# Substitutions in a nanobody against a RidA family protein

Our target is a RidA family protein from Actinomycetota: MRAFNPAGVPGPFGSYSHGIEVESPKRLVFGSGQTGVDTDGRIGEDIEEQSRLMWRNIQGVLAGAGMEISDIVQLTMLLVDRADLSTARAVREEFLDGHRPASTLMFVAGLAHADWRIEVDFVAARTSDQG

Our starting nanobody, numbered sequentially along its chain, is: QVQLQESGGGLVQPGGSLRLSCAASGSISNILMMGWYRQTPGNQRELVATIFSSGKPNYADSLKGRFTISRENAENTVYLQMNSLKPEDTAIYYCKYIIEESILDVASYWGQGTQVTVSS

Computed backbone of the complex, before any changes:
Amino acid sequence: MRAFNPAGVPGPFGSYSHGIEVESPKRLVFGSGQTGVDTDGRIGEDIEEQSRLMWRNIQGVLAGAGMEISDIVQLTMLLVDRADLSTARAVREEFLDGHRPASTLMFVAGLAHADWRIEVDFVAARTSDQG
Amino acid sequence: QVQLQESGGGLVQPGGSLRLSCAASGSISNILMMGWYRQTPGNQRELVATIFSSGKPNYADSLKGRFTISRENAENTVYLQMNSLKPEDTAIYYCKYIIEESILDVASYWGQGTQVTVSS
């Protein structure tokens, strides 16, 4: 898979790539939006806890397909409160650790639950049968 | 470019203590988070502790109460106080900083690592 950022396109302005090219993928996973909720249904107390729970939930979905966070080719990150941006981006970078998938980040009027502060959906891909 | 330098590792007996430090130098904009991770041979790096610019710490569950992360704002330095050390704490300890390099860009930086060895 190939990340690319053409010189004639402004940016990237963040920790993402303009495009991720996947040639002849063997497997595609379309990941439903994950939120900051644990296995008992408890919502994390703040944006840091919700972000960590949410990224762990993404890891769990990927593991069910034998994939890792580095297999994510695209994600959409939804936040509700602009004050949460710095924390949400820091935890994102903690998990992505320099991985720069194609990304959209936006602030929305709300998520399905009033206490959810973050939601991320994603697409992951493998070009080989190896894990 | 940001450069990180760990210090304070070494050999210690079980039940002993060590204090790790990590200083950042270079073109430092806005540090969002500082942290410590550790790695044993053949394994992935695992979280030990993080601390946000606000001073809020987070610890791996298995390490609560034995390790304390702290920061020195004026010196761009993060510390890890490790008490009641056990042989299973033997690892290379890495510091990591997450820095906002521009209004929209965030990057992570790693230190070179410092060895901690706990053995009798």

All the structures and binding outcomes here are computational predictions, and none has been measured.

## Trial 1: Leu104Phe/Ser108Gly

Once Leu104Phe/Ser108Gly is introduced into CDR3, the predicted interaction with the target strengthens. Phenylalanine, like leucine, rests against target Phe13 and hydrogen-bonds through its backbone to target Arg89. Glycine gives up serine's hydrogen bond to target Glu93. Aromatic packing or a freer backbone might explain the gain, but we cannot separate them. This design becomes the current lead.

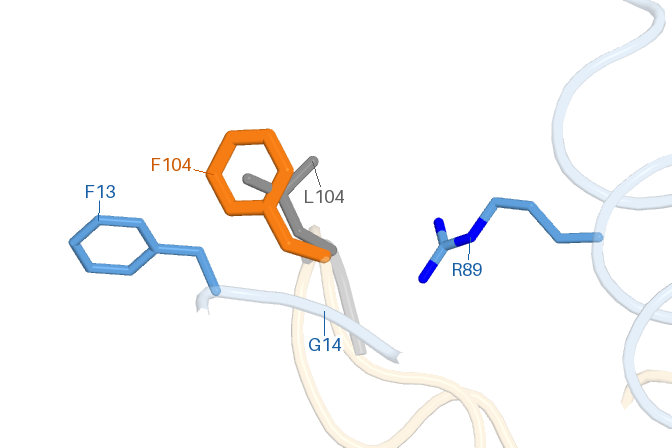
Leu104Phe is shown beside target Phe13, Gly14 and Arg89, with the old side chain gray, the new one orange and target residues blue. The close-ups each come from a single predicted structure, whose polar contacts are dashed; only those that persist from model to model count as bonds in the text.

## Trial 2: Thr50Lys/Phe104Met

Let's talk about Thr50Lys/Phe104Met. It is predicted to hurt binding badly. In CDR2, Thr50 hydrogen-bonds to target Arg52. Lysine instead forms salt bridges with target Glu48 and Glu94, but brings a positive charge close to that arginine, which may outweigh them. Methionine adds packing against target Leu85 and Arg89, yet the pair loses, so we keep neither.

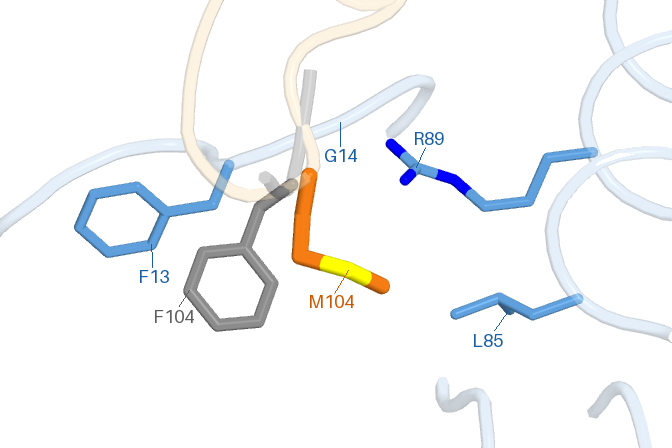
Phe104Met is shown with target Phe13, Gly14, Leu85 and Arg89.

## Trial 3: Glu100Gln/Ile103Phe

When Glu100Gln/Ile103Phe is introduced into the current lead, predicted binding is essentially unchanged. Both sites are in CDR3. Neutral glutamine loses the salt bridge to target Arg89, while phenylalanine preserves isoleucine's backbone hydrogen bond to that residue. Perhaps the bridge is worth little, or perhaps the substitutions offset each other. The current lead stays.

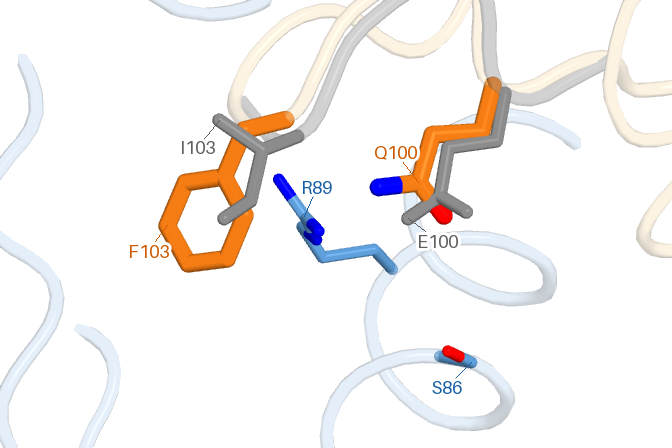
Glu100Gln/Ile103Phe is shown with target Ser86 and Arg89.

## Trial 4: Phe52Met/Ile103Phe

Against the current lead, Phe52Met/Ile103Phe is predicted to make a better binder. In CDR2, methionine keeps the ring's contacts with target Glu48 and Thr87 but releases Ala90. The binder's Met33 shifts from target Glu94 to Ala90 and Val91, plausibly better company for a nonpolar side chain. Binder position 103 loses its backbone bond and has no consistent partner in this model. We carry both substitutions forward.

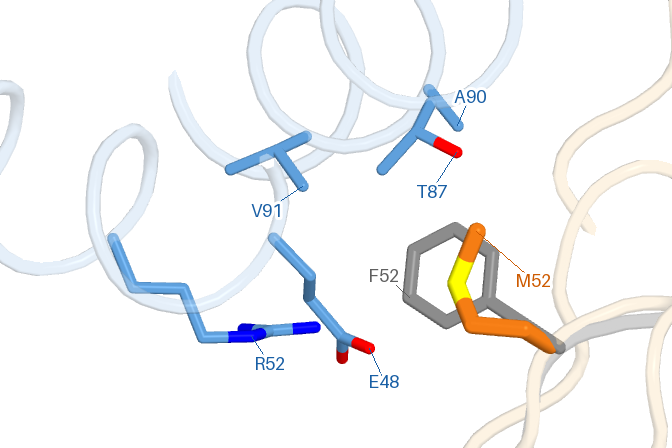
Phe52Met is shown with target Glu48, Arg52, Thr87, Ala90 and Val91.

## Trial 5: Met52Leu/Ala107Val

Carrying Met52Leu/Ala107Val, the binder forms a stronger predicted interaction than the current lead does. Leucine sits against target Glu48 and Thr87, just as methionine does. In CDR3, alanine only grazes target Glu93, and valine merely adds a brush with target Arg100. The binder's Met33 even loses touch with target Val91, so the contacts don't explain the gain. Both substitutions stay.

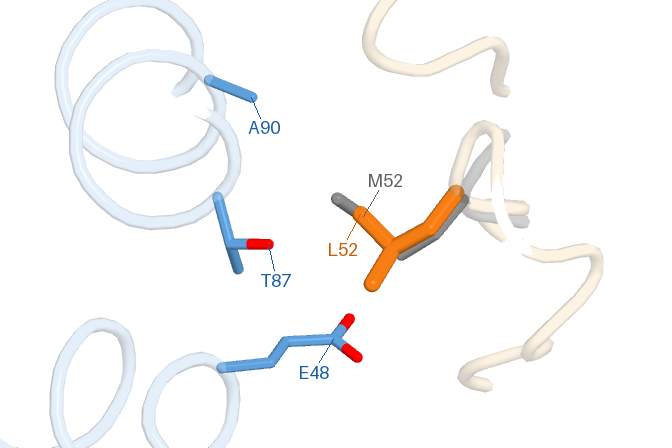
Met52Leu is shown with target Glu48, Thr87 and Ala90.

## Trial 6: Leu52Asn/Phe104Tyr

The predicted outcome of Leu52Asn/Phe104Tyr is a loss of binding. Asparagine replaces leucine's packing with a hydrogen bond to target Glu48. Tyrosine still meets target Phe13, and its backbone bonds to target Arg89. Elsewhere, the binder's Tyr37 loses its hold on target Glu94, and its Lys56 loses the salt bridge to target Glu48. The new bonds apparently cannot repay these losses, and we drop the pair.

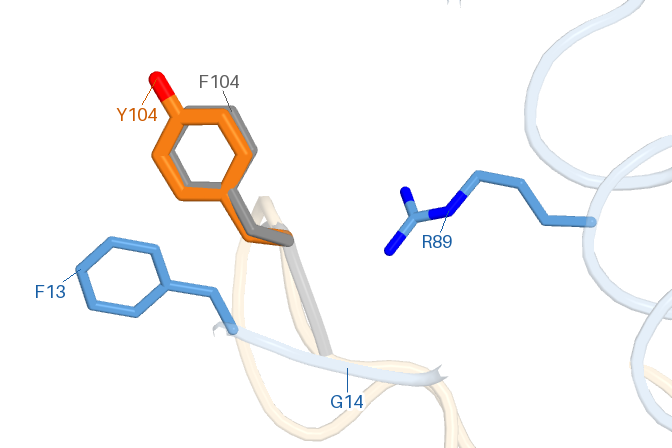
Phe104Tyr is shown with target Phe13, Gly14 and Arg89.

## Trial 7: Thr50Asp/Gly108Leu

Once Thr50Asp/Gly108Leu is introduced, the modelled interaction weakens sharply. Aspartate forms a salt bridge with target Arg52 but lies near the target's acidic Glu48 and Glu94. This mirrors the lysine case: either charge finds a like-charged neighbor, which may be why neutral threonine suits the site. Leucine adds packing on target Glu93, while the same Tyr37 and Lys56 contacts disappear as in trial 6. We keep the current lead.

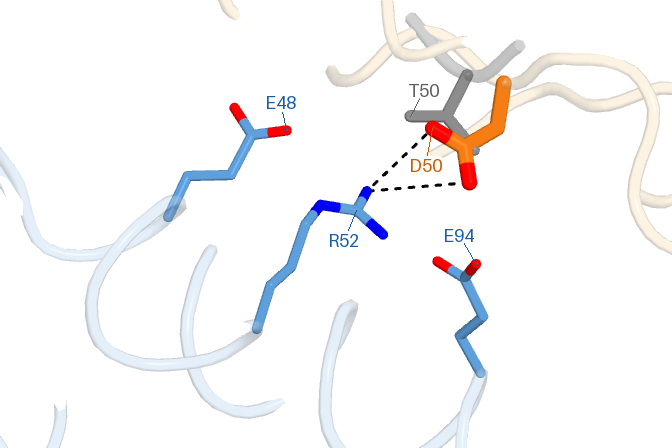
Thr50Asp is shown with target Glu48, Arg52 and Glu94.

## Trial 8: Glu100Ile/Phe103Ile

Let's turn to Glu100Ile/Phe103Ile. It is expected to hurt binding. In the current lead's model, Glu100 forms a salt bridge with target Arg89, and Phe103 now leans on target Leu85 while its backbone bonds to that same arginine. Neither isoleucine finds a lasting partner. Losing these CDR3 anchors probably costs more than a new hydrogen bond from binder Asp105 to target Ser15 returns. Neither substitution is kept.

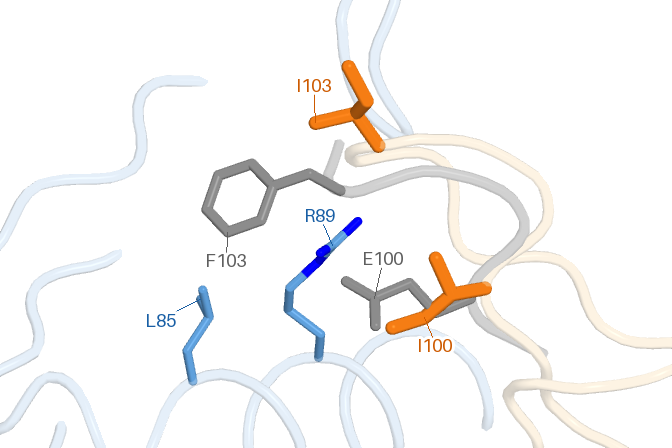
Glu100Ile/Phe103Ile is shown with target Leu85 and Arg89.

## Trial 9: Met33Trp/Asn58Leu

When Met33Trp/Asn58Leu enters the current lead, predicted binding is greatly weakened. In CDR1, methionine's contact with target Ala90 gives way to tryptophan against target Glu94. In CDR2, asparagine's contact with target Arg52 gives way to leucine against target Glu48. Both put hydrophobic bulk beside an acidic residue, a likely mismatch, although we cannot apportion the blame. We discard both.

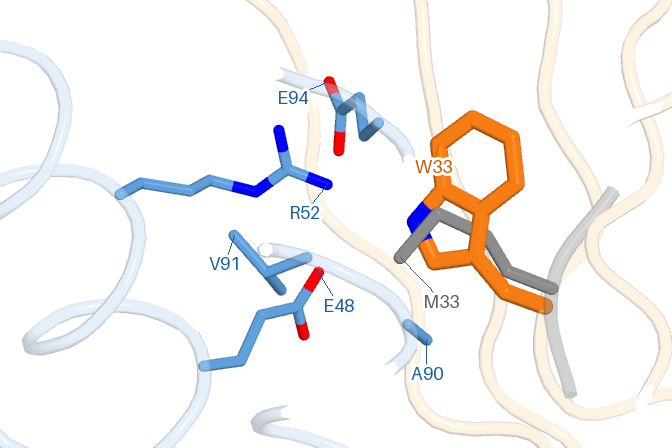
Met33Trp is shown with target Glu48, Arg52, Ala90, Val91 and Glu94.

## Trial 10: Met33Lys/Asp105Tyr

Against the current lead, Met33Lys/Asp105Tyr is predicted to make a far poorer binder. Lysine pairs with target Glu48 and Glu94 but approaches the positive target Arg52, and the binder's Thr50 and Asn58 both lose contact with that arginine. In CDR3, tyrosine forfeits aspartate's salt bridge to target Arg100 and only skims the surface. Either change could be costly, and the current lead stands.

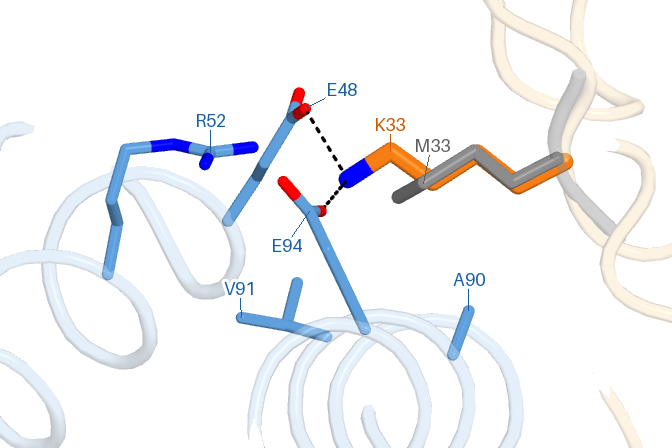
Met33Lys is shown with target Glu48, Arg52, Ala90, Val91 and Glu94.

## Trial 11: Asn58Tyr/Phe104Gly

Carrying Asn58Tyr/Phe104Gly, the binder is predicted to hold the target more strongly than the current lead does. Tyrosine retains the contact with target Arg52 and reaches target Arg56 with a hydrogen bond. Glycine sheds the ring and bonds through its backbone to target Arg89.

Notice what its neighbors do. Binder Phe103 takes over the packing on target Phe13 and pairs backbone to backbone with target Gly14, while binder Asp105 hydrogen-bonds to target Ser15. Glycine may let the loop settle differently, though tyrosine could also supply the gain. We carry both forward.

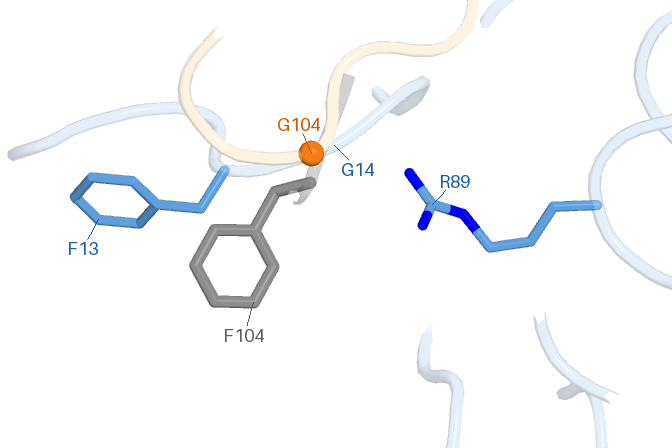
Phe104Gly is shown with target Phe13, Gly14 and Arg89.

## Trial 12: Tyr58Ile/Gly108Thr

The computed outcome of Tyr58Ile/Gly108Thr is a large loss of binding. Isoleucine abandons target Arg52 and Arg56 for Glu48, much as leucine does in trial 9. Threonine gains a hydrogen bond to target Glu93, but binder Thr50 loses its bond to target Arg52, and binder Lys96 and Trp110 lose theirs to target Asp97. These scattered losses probably dominate, so we keep neither substitution.

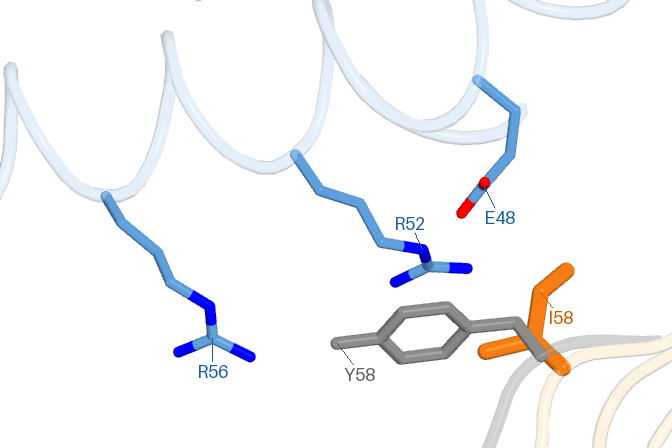
Tyr58Ile is shown with target Glu48, Arg52 and Arg56.

## Trial 13: Tyr58Glu/Ile98Asn

Once Tyr58Glu/Ile98Asn is introduced, the predicted interaction weakens greatly. Glutamate still touches target Arg52, but it loses the bond to target Arg56 and sits near the like-charged target Glu48. In CDR3, Ile98 spans the target's Ala90, Glu93 and Glu94, whereas asparagine retains only Glu93. Repulsion and poorer packing are both plausible causes. The current lead remains.

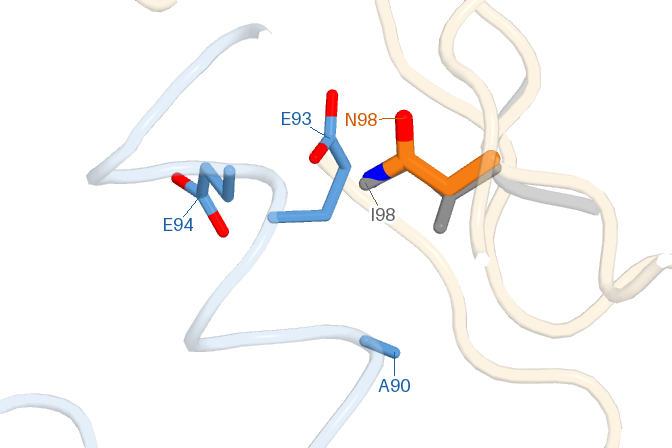
Ile98Asn is shown with target Ala90, Glu93 and Glu94.

## Trial 14: Ile98Leu/Gly104Arg

Let's consider Ile98Leu/Gly104Arg. It is predicted to hurt binding. Leucine touches the same target residues as isoleucine, so the contacts reveal no cost there. Arginine keeps the backbone bond to target Arg89 but places a positive charge beside it, suggesting repulsion. Binder Trp110 also loses its hydrogen bond to target Asp97. We leave this pair behind.

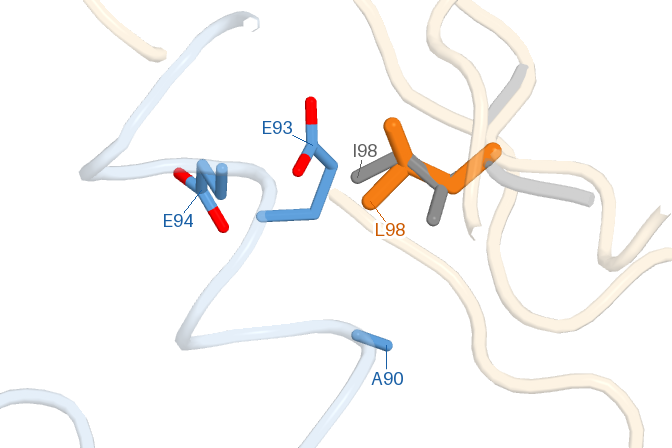
Ile98Leu is shown with target Ala90, Glu93 and Glu94.

## Trial 15: Gly104Thr/Val106Asp

When Gly104Thr/Val106Asp is introduced into the current lead's CDR3, modelled binding is much weaker. Threonine adds a hydrogen bond to the backbone of target Phe13, and aspartate adds a salt bridge to target Arg89. However, the bonds from binder positions 105 and 106 to target Ser15 vanish, as does the one from binder Phe103 to target Gly14. The fit between the loops seems to matter more than the additions, and we keep neither substitution.

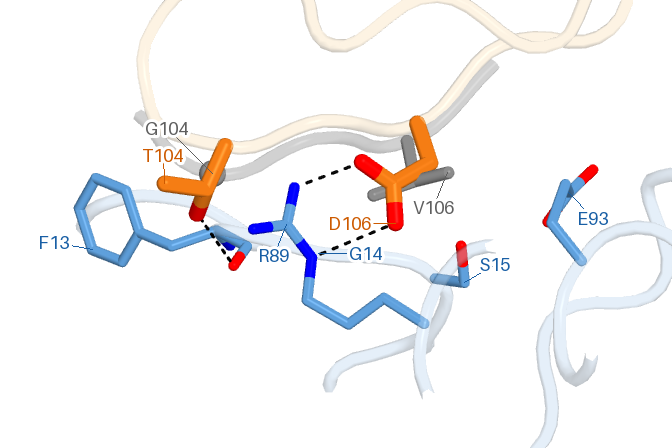
Gly104Thr/Val106Asp is shown with target Phe13, Gly14, Ser15, Arg89 and Glu93.

## What this target wants from a binder

Our best design comes from trial 11 and is predicted to bind far better than the start, with a confidently modelled interface. It carries Phe52Leu/Asn58Tyr/Ile103Phe/Leu104Gly/Ala107Val/Ser108Gly.

Its sequence is: QVQLQESGGGLVQPGGSLRLSCAASGSISNILMMGWYRQTPGNQRELVATILSSGKPYYADSLKGRFTISRENAENTVYLQMNSLKPEDTAIYYCKYIIEESFGDVVGYWGQGTQVTVSS

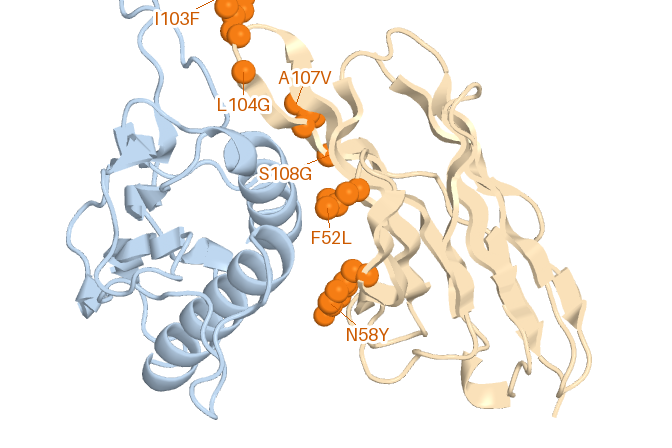
The whole final complex is shown with the target pale blue, the binder pale orange and the side chains that differ from the start as orange spheres.

Because substitutions come in pairs, preferences at single positions are inferences. Against the target's helices, the predictions favor moderately sized nonpolar side chains on the binder: Met33 and Ile98 around target Ala90, and Leu52 by target Glu48 and Thr87. They also favor neutral hydrogen-bonding residues, with binder Thr50 facing target Arg52, Tyr58 reaching target Arg56, and the framework's Tyr37 and Trp110 meeting target Glu94 and Asp97.

The favored design retains salt bridges from Lys56 to target Asp46 and Glu48, Lys96 to target Asp97, Glu100 to target Arg89, and Asp105 to target Arg100. Its CDR3 offers an aromatic ring to target Phe13, glycines at 104 and 108, and a valine at 106, with backbone bonds to target Gly14, Ser15 and Arg89.

The predictions argue against charge at binder positions 33, 50 and 58, where the target's Glu48, Arg52 and Glu94 mix opposite signs. They also disfavor designs with tryptophan at binder position 33, aliphatic residues at 58, asparagine at 52 or 98, or larger side chains at 108. Above all, they favor preserving the surrounding contacts over adding a salt bridge at their expense.